Student: The target is a group I intron-associated PD-(D/E)XK endonuclease from Staphylococcaceae: MAHESTLTGGVSEHLATAMLLSNGFSVFHAAVPEVYDLIVVGKDDDGDNVVFTVQVKTVKIRSDREGQVVIKGANSNGVPYSRKDVDYIFGVHLDSNTGYLIPNNEQSEYWAMDFETARTKWTEYSL

The starting nanobody, numbered sequentially along its chain, is: QVQLVESGGGLVQPGRSLRLSCAASGYTPLILYMAWYRQAPGKQRELVASINGQGRTNYADSVKGRFTISRDNGKNTVYLQMNSLKPEDTAVYYCNVDDTDYWGQGTQVTVSS

Folding the sequences together gives this model.
């Protein structure tokens, strides 16, 4: 039986996949473990294919920071993901089935004061 | 590699308008966030306005109601319409995409009688 954090991460990856598919992206999972979780194919504004890599994270609400919406940008060792490997981070908020696609700027975390700010600052998707 | 080209700056009298443009090229994958910053001599660069891929905007308090940010579908171009210009709006204006550390040369806006 998988560890609870592994199951939560799996739920977030499948929700991210569903959110992206429902918004017109194609989504692919790696056949072996990679530093990113998903490969995503979409169309740019010119109609050309764009392919990008995505790391999926579960959003945390920091009650000790007055309810900040926080998405980690780093691996389990605290090292930020390199833009060479990860183009975007997709944060899933499980309670609302809402996702946020954010550019990877090689930061250990990304945050917004509240959900209204998050929706303005990042690209929001939902089921 | 990313290239940002700002244009539309100039010298204008207070109360007049200017429209800034910034074209972004060489950026793949998608641009999710575009913004205008400004930097006056001796001051830190500050956010003026931002717009995300879904059209949601944010403005600095000092420019709300006077400035409008917009982006052109299909051209990776961001605009800043600056109305009712004041001397304190004098600065070099820079655009930015996806909060990267890359900055273009900027465009000078000078508001002076």
């Amino acid at each position: 039986m998988a560890h609870e954090s592994t199951l939560t991460g799996g739920v977030s990856e499948h929700l991210a996949t569903a959110m992206l598919l429902s918004n017109g992206f194609s989504v692919f999972h790696a056949a072996v473990p990679e530093v990113y979780d998903l490969i995503v194919v979409g169309k740019d504004d010119d109609g050309d294919n764009v392919v990008f890599t995505v790391q999926v994270k579960t959003v945390k609400i920091r009650s000790d920071r007055e309810g900040q919406v926080v998405i980690k940008g780093a691996n389990s060792n605290g090292v930020p993901y390199s833009r060479k490997d990860v183009d975007y981070i997709f944060g899933v908020h499980l309670d609302s089935n809402t996702g946020y696609l954010i550019p990877n700027n090689e930061q250990s975390e990304y945050w917004a004061m509240d959900f209204e700010t998050a929706r303005t600052k990042w690209t929001e998707y939902s089921l | 590699q990313v290239q940002l080209v700002e244009s539309g700056g100039g010298l204008v009298q207070p109360g007049r308008s200017l429209r800034l443009s910034c074209a972004a090229s060489g950026y793949t994958p998608l641009i999710l966030y575009m913004a205008w910053y400004r930097q006056a001599p001796g001051k830190q660069r500050e956010l003026v306005a931002s717009i995300n891929g879904q059209g949601r905007t944010n403005y600095a308090d000092s420019v709300k109601g006077r400035f409008t940010i917009s982006r052109d579908n299909g051209k990776n171009t961001v605009y800043l319409q600056m109305n009712s210009l004041k001397p304190e709006d004098t600065a070099v204006y820079y655009c930015n995409v996806d909060d990267t550390d890359y900055w273009g040369q900027g465009t000078q806006v000078t508001v002076s009688s």

Tutor: Every structure and outcome here is predicted, and none comes from measurement.

Student: True or false: the R56E variant would outperform the starting design in binding the target.

Tutor: False, it is predicted to underperform badly. Arg56, in the binder's CDR2, rests against target Arg119 despite their shared positive charge. Glutamate might seem a natural partner for that arginine, yet the variant finds no reliable binding position. Charge pairing alone cannot explain this site.

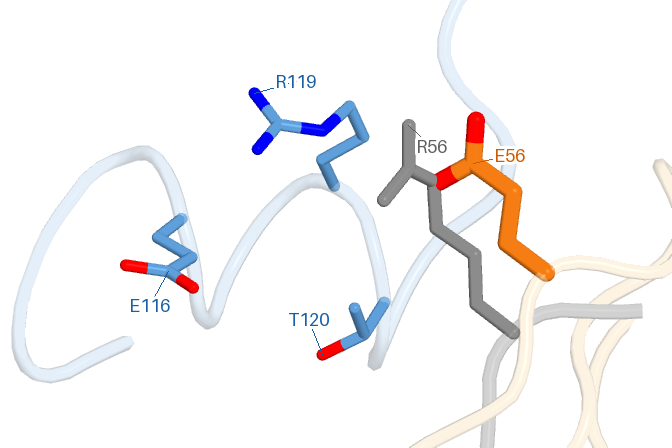
R56E near target Glu116, Arg119 and Thr120, with the old side chain gray, the new one orange and target residues blue. In every panel, a dashed line is a polar contact in that particular model; the description keeps to bonds found in a majority of the models.

Student: Is binding diminished in the D98S variant?

Tutor: Yes, sharply, in the prediction. Asp98 in CDR3 lies against target Pro103, and its backbone hydrogen-bonds to target Asn105. Serine is smaller and uncharged, and with it the nanobody's placement becomes uncertain.

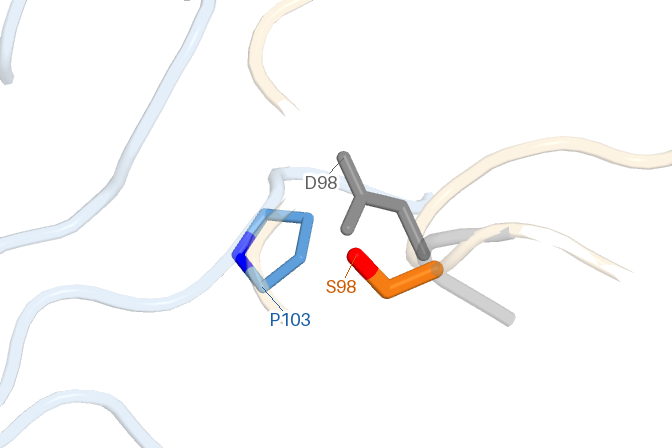
D98S laid onto the parent's pose, beside target Pro103.

Student: Can you check whether Y33L gives the target a stronger partner?

Tutor: Yes, a stronger predicted partner, which becomes the parent. Tyr33 in CDR1 only grazes target Lys121, and leucine grazes both Thr120 and Lys121. A smaller nonpolar side chain may fit more easily, though such light contacts explain little.

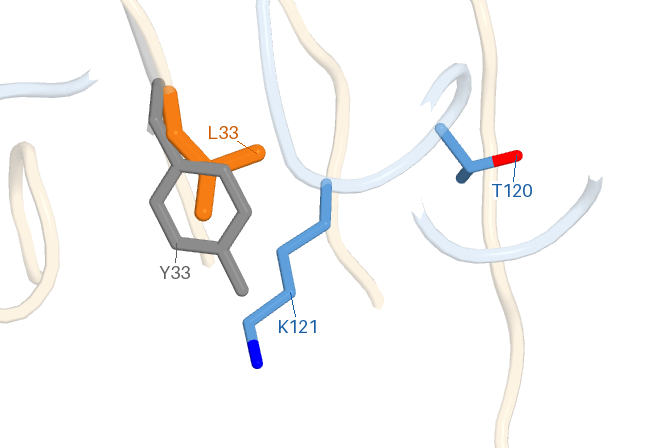
Y33L beside target Thr120 and Lys121.

Student: If you tried R56K in this new parent, what would you anticipate?

Tutor: A decline in predicted binding. Arg56 now lies against both Arg119 and Thr120 of the target. Lysine keeps the Thr120 contact but no longer packs against Arg119, while its positive charge stays close by. It seems to retain the repulsion without the compensating contact.

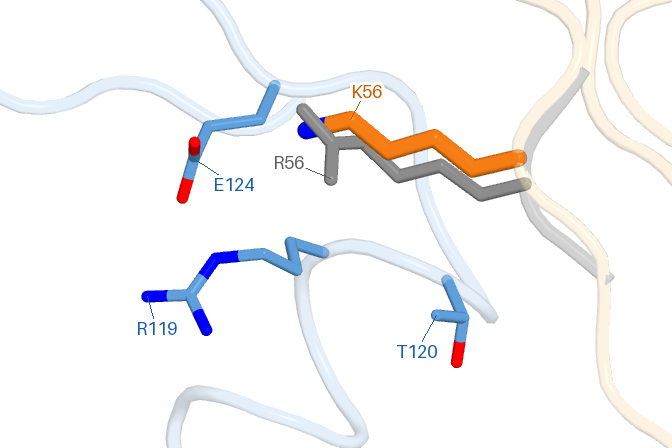
R56K near target Arg119, Thr120 and Glu124.

Student: True or false: P29Y would outperform the parent.

Tutor: False, it is expected to underperform. Pro29 in CDR1 nestles against target Phe52, Asp87 and Tyr88. Tyrosine adds a hydrogen bond to target Arg83, but of the three original contacts it keeps only Tyr88. The new bond apparently does not repay the lost packing.

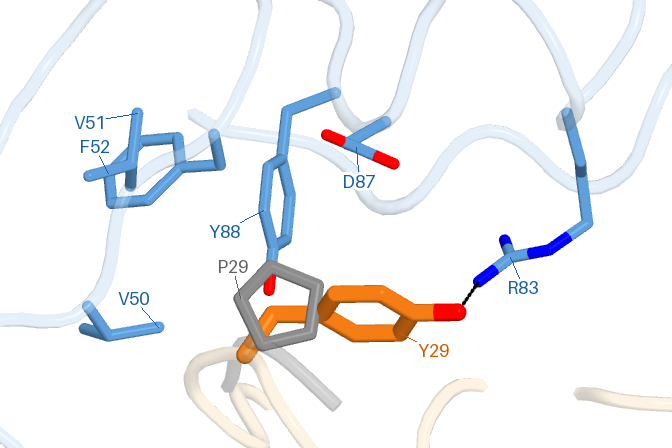
P29Y among target Phe52, Arg83, Asp87 and Tyr88.

Student: Is binding diminished by D98S when the parent carries Leu33?

Tutor: Yes, predicted binding again falls steeply. Asp98 has the same contacts with target Pro103 and Asn105, and serine again leaves no dependable model of the complex. The gain at binder position 33 does not rescue it.

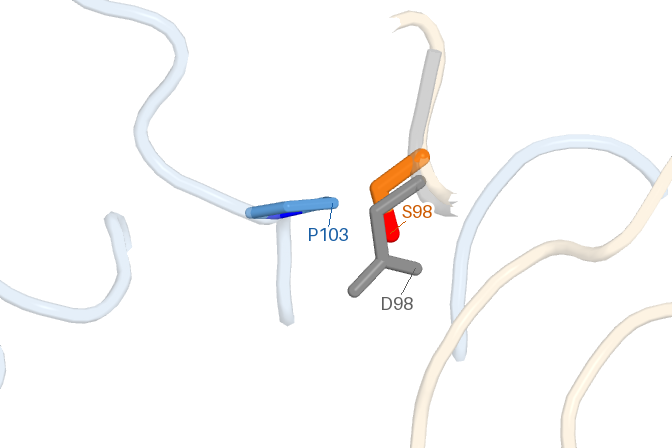
D98S laid onto the Leu33 parent's pose, next to target Pro103.

Student: Can you check whether D98Q makes a stronger partner?

Tutor: No, a much weaker one is predicted, with no settled binding position. Glutamine is longer than aspartate and serine is smaller, but both are neutral. Since either could still offer a backbone hydrogen bond to target Asn105, I infer that aspartate's charge or exact shape matters.

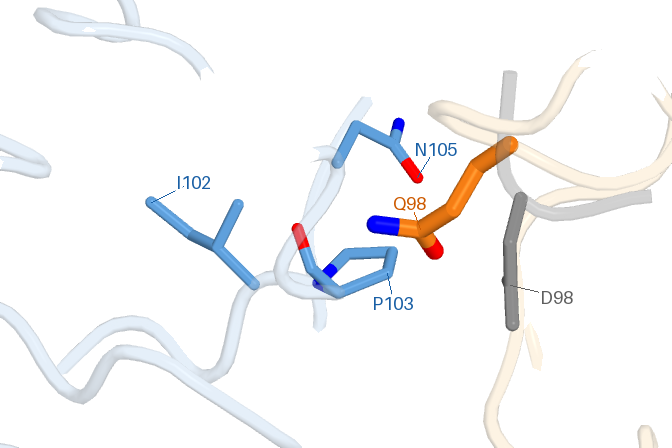
D98Q laid onto the parent's pose, near target Ile102, Pro103 and Asn105.

Student: What would you anticipate from L30N?

Tutor: A large decline in modelled binding. Leu30 in CDR1 sits on target Val50 and Phe52, with a backbone hydrogen bond to target Tyr88. Asparagine yields no convincing complex, probably because a small polar amide is a poor cover for that hydrophobic surface.

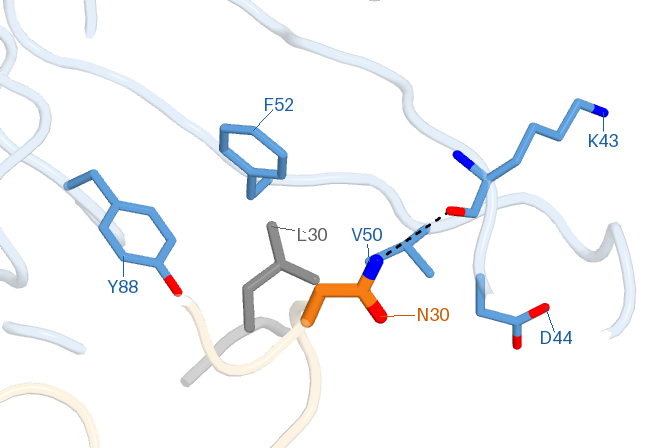
L30N near target Val50, Phe52 and Tyr88.

Student: True or false: L33R would outperform the parent.

Tutor: False, it is predicted to fall far behind. Where leucine brushes target Thr120 and Lys121, arginine presses against Lys121. Elsewhere, binder Asn58 gains contact with Thr120, while binder Leu32 loses target Ile102. A bulky positive group beside a lysine may repel it and disturb the neighboring fit.

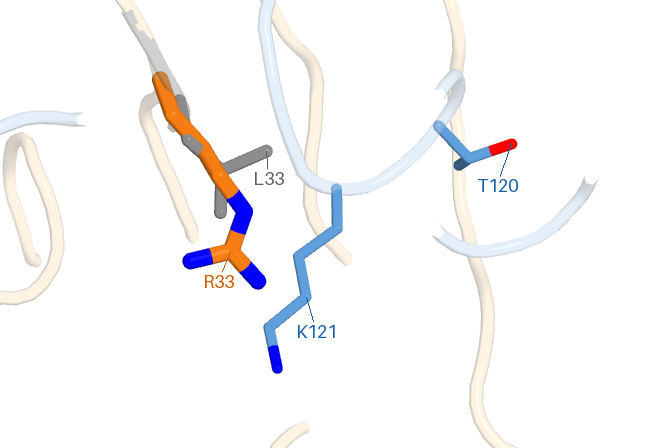
L33R beside target Thr120 and Lys121.

Student: Is binding diminished in the N52L variant?

Tutor: Yes, severely, according to the prediction. Asn52 in CDR2 hydrogen-bonds to the target backbone at Arg119, Thr120 and Trp122. Leucine is similar in size, but its side chain cannot form hydrogen bonds, which likely explains why this variant cannot be placed with confidence.

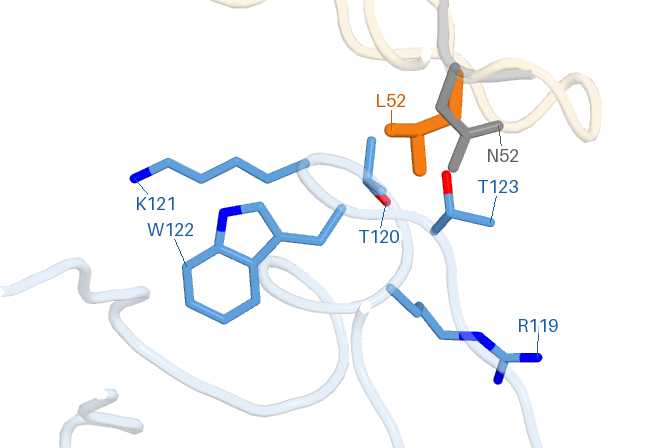
N52L laid onto the parent's pose, along target Arg119 through Thr123.

Student: Can you check whether R56I gives the target a stronger partner?

Tutor: No, a roughly equivalent one in the prediction, so Arg56 stays. Like lysine, isoleucine touches target Thr120 and gives up the packing against Arg119. Unlike lysine, it also removes the positive charge, so the loss and the relief may cancel.

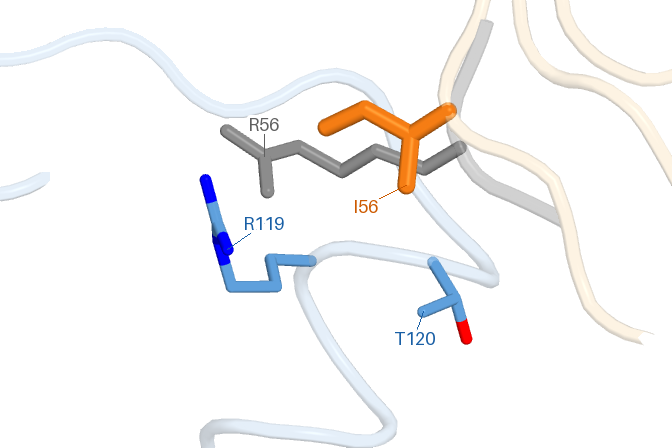
R56I beside target Arg119 and Thr120.

Student: If you tried Y27V, what would you anticipate?

Tutor: Essentially no change in predicted binding, and Tyr27 is retained. This CDR1 residue only skims target Pro103, and valine makes no lasting contact. The ring seems to contribute little to the interface.

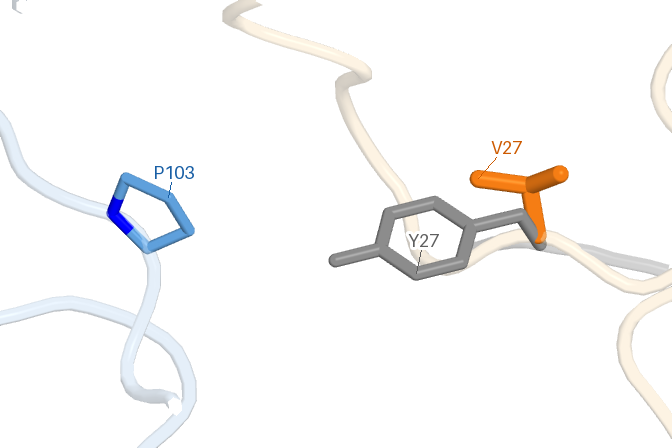
Y27V near target Pro103.

Student: True or false: P29K would outperform the parent.

Tutor: True, it is predicted to do better, and it becomes the parent. Lysine preserves proline's contacts with target Phe52, Asp87 and Tyr88 and adds a salt bridge to Asp87. Binder Leu30 also picks up target Phe25. Lysine's flexible carbon chain can plausibly supply the packing that tyrosine loses, while its charged tip reaches the acid.

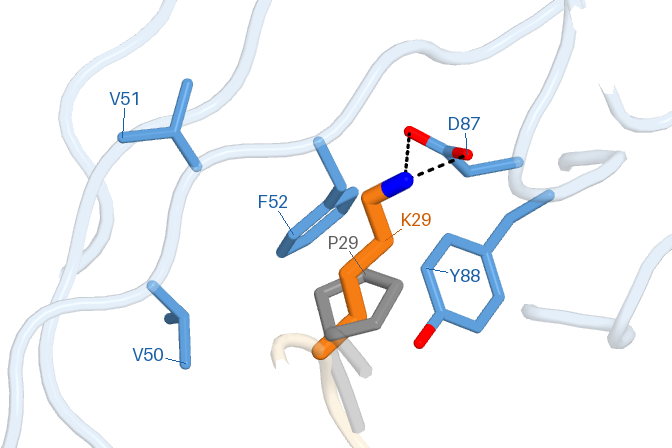
P29K against target Phe52, Asp87 and Tyr88.

Student: Is binding diminished in the D101E variant?

Tutor: No, predicted binding is about the same, and the parent is unchanged. At this CDR3 position neither aspartate nor glutamate touches the target consistently, so lengthening the acid by one carbon has little to affect.

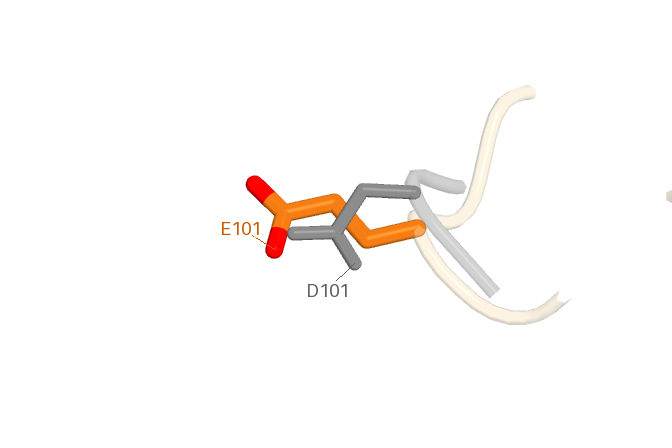
D101E, with no target residue close enough to be drawn.

Student: Can you check whether L30D makes a stronger partner?

Tutor: No, a far weaker predicted partner, with no trustworthy binding position. Leu30 now contacts target Phe25, Asp44, Val50 and Phe52, and keeps its backbone bond to Tyr88. Aspartate would put a negative charge on a mostly hydrophobic patch, next to another acid. Together with asparagine, it suggests that short polar side chains fit poorly here.

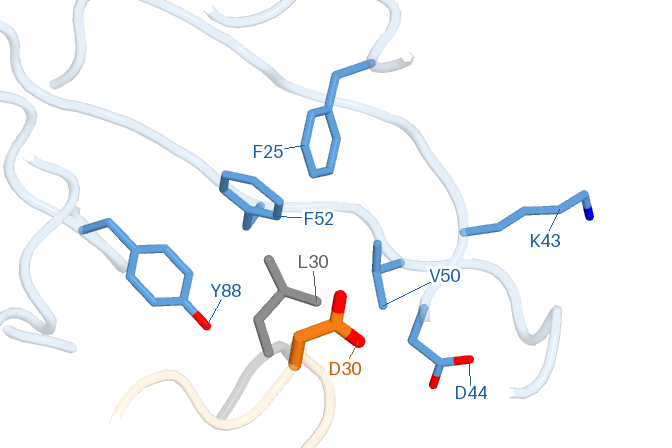
L30D laid onto the parent's pose, among target Phe25, Asp44, Val50 and Phe52.

Student: What outcome would you anticipate from D99T?

Tutor: A steep decline in computed binding. Asp99 in CDR3 hydrogen-bonds through its backbone to target Asn105, and the threonine variant has no well-defined placement. A backbone contact doesn't explain that sensitivity. Losing the charge, or branching close to the main chain, might unsettle the loop.

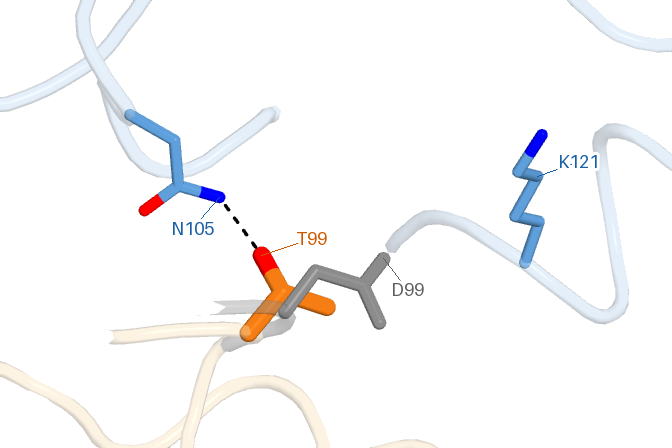
D99T near target Asn105 and Lys121.

Student: True or false: L30Y would outperform the parent.

Tutor: True, the prediction favors it, and it becomes the parent. Tyrosine keeps leucine's contacts with target Phe25, Val50 and Phe52, along with the backbone bond to Tyr88. It trades target Asp44 for Lys43, packing against that residue and hydrogen-bonding to its backbone. The ring likely covers the hydrophobic patch while the hydroxyl reaches a polar edge.

Elsewhere, the backbone of binder Gly74, in the framework, gains a hydrogen bond to target Asp45. Binder Lys29 loses its salt bridge to Asp87, so the design advances even without that pairing.

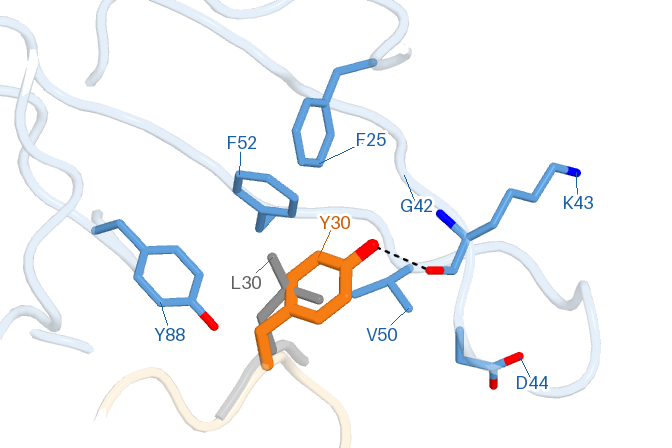
L30Y among target Phe25, Lys43, Val50, Phe52 and Tyr88.

Student: Is binding diminished by D101E in the Tyr30 parent?

Tutor: No, it is predicted to stay about level, so Asp101 remains. Aspartate still has no consistent contact, whereas glutamate now forms a salt bridge with target Arg83. That brings no clear benefit, perhaps because water competes well for charges at the rim of an interface.

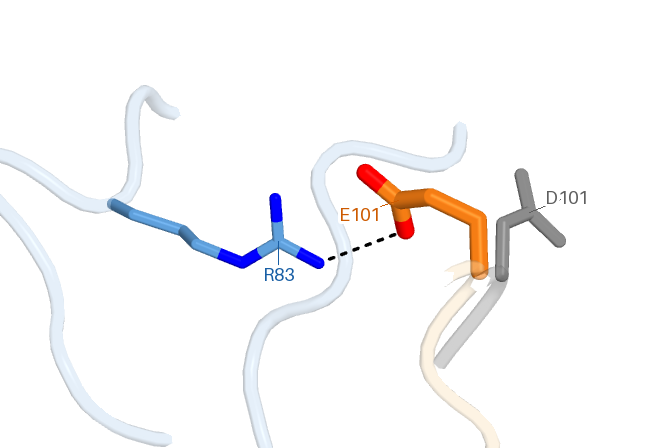
D101E beside target Arg83.

Student: Which design comes out best overall?

Tutor: The one carrying Y33L, P29K and L30Y, all in CDR1. Its predicted binding is far better than the starting design's, and its interface is modelled with confidence. Its sequence is: QVQLVESGGGLVQPGRSLRLSCAASGYTKYILLMAWYRQAPGKQRELVASINGQGRTNYADSVKGRFTISRDNGKNTVYLQMNSLKPEDTAVYYCNVDDTDYWGQGTQVTVSS

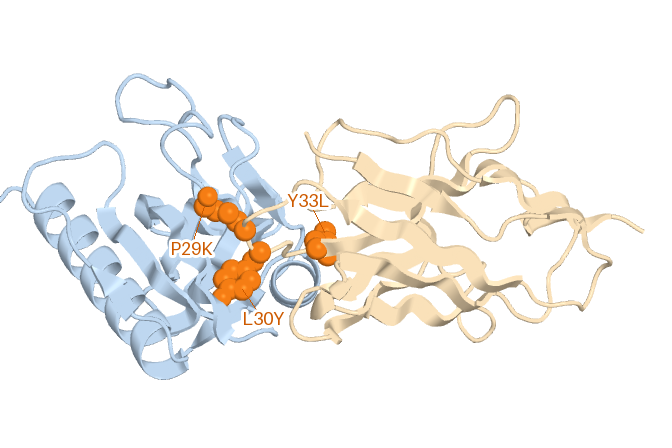
The whole final complex, with the target pale blue, the binder pale orange and the side chains that differ from the start as orange spheres.

Student: So what does this target want from a binder?

Tutor: In CDR1, the predictions favor good coverage of the target's hydrophobic surface. Binder position 30 does best with tyrosine, which spans target Phe25, Val50 and Phe52 and bonds to the Lys43 backbone. Position 29 favors lysine, which preserves packing on target Phe52, Asp87 and Tyr88. Position 33 prefers leucine, modest in size and uncharged, beside target Lys121. Binder Leu32 lies against target Tyr88 and Leu101 through Pro103, though no round tests a replacement.

In CDR2, they favor keeping Asn52 for its hydrogen bonds to the target backbone at Arg119 and Trp122. Binder Gln54, also untested, bonds to the backbone of target Glu124. Position 56 accepts arginine or isoleucine against target Thr120. In CDR3, they favor keeping both Asp98 and Asp99, whose backbones hold target Asn105. Binder positions 27 and 101 tolerate the mutations tried.

The predictions argue against short polar residues at binder position 30, tyrosine at 29, arginine at 33, leucine at 52, glutamate or lysine at 56, and the neutral replacements tried at 98 and 99. Here, added hydrogen bonds and salt bridges accompany a predicted gain only when the existing packing is largely preserved.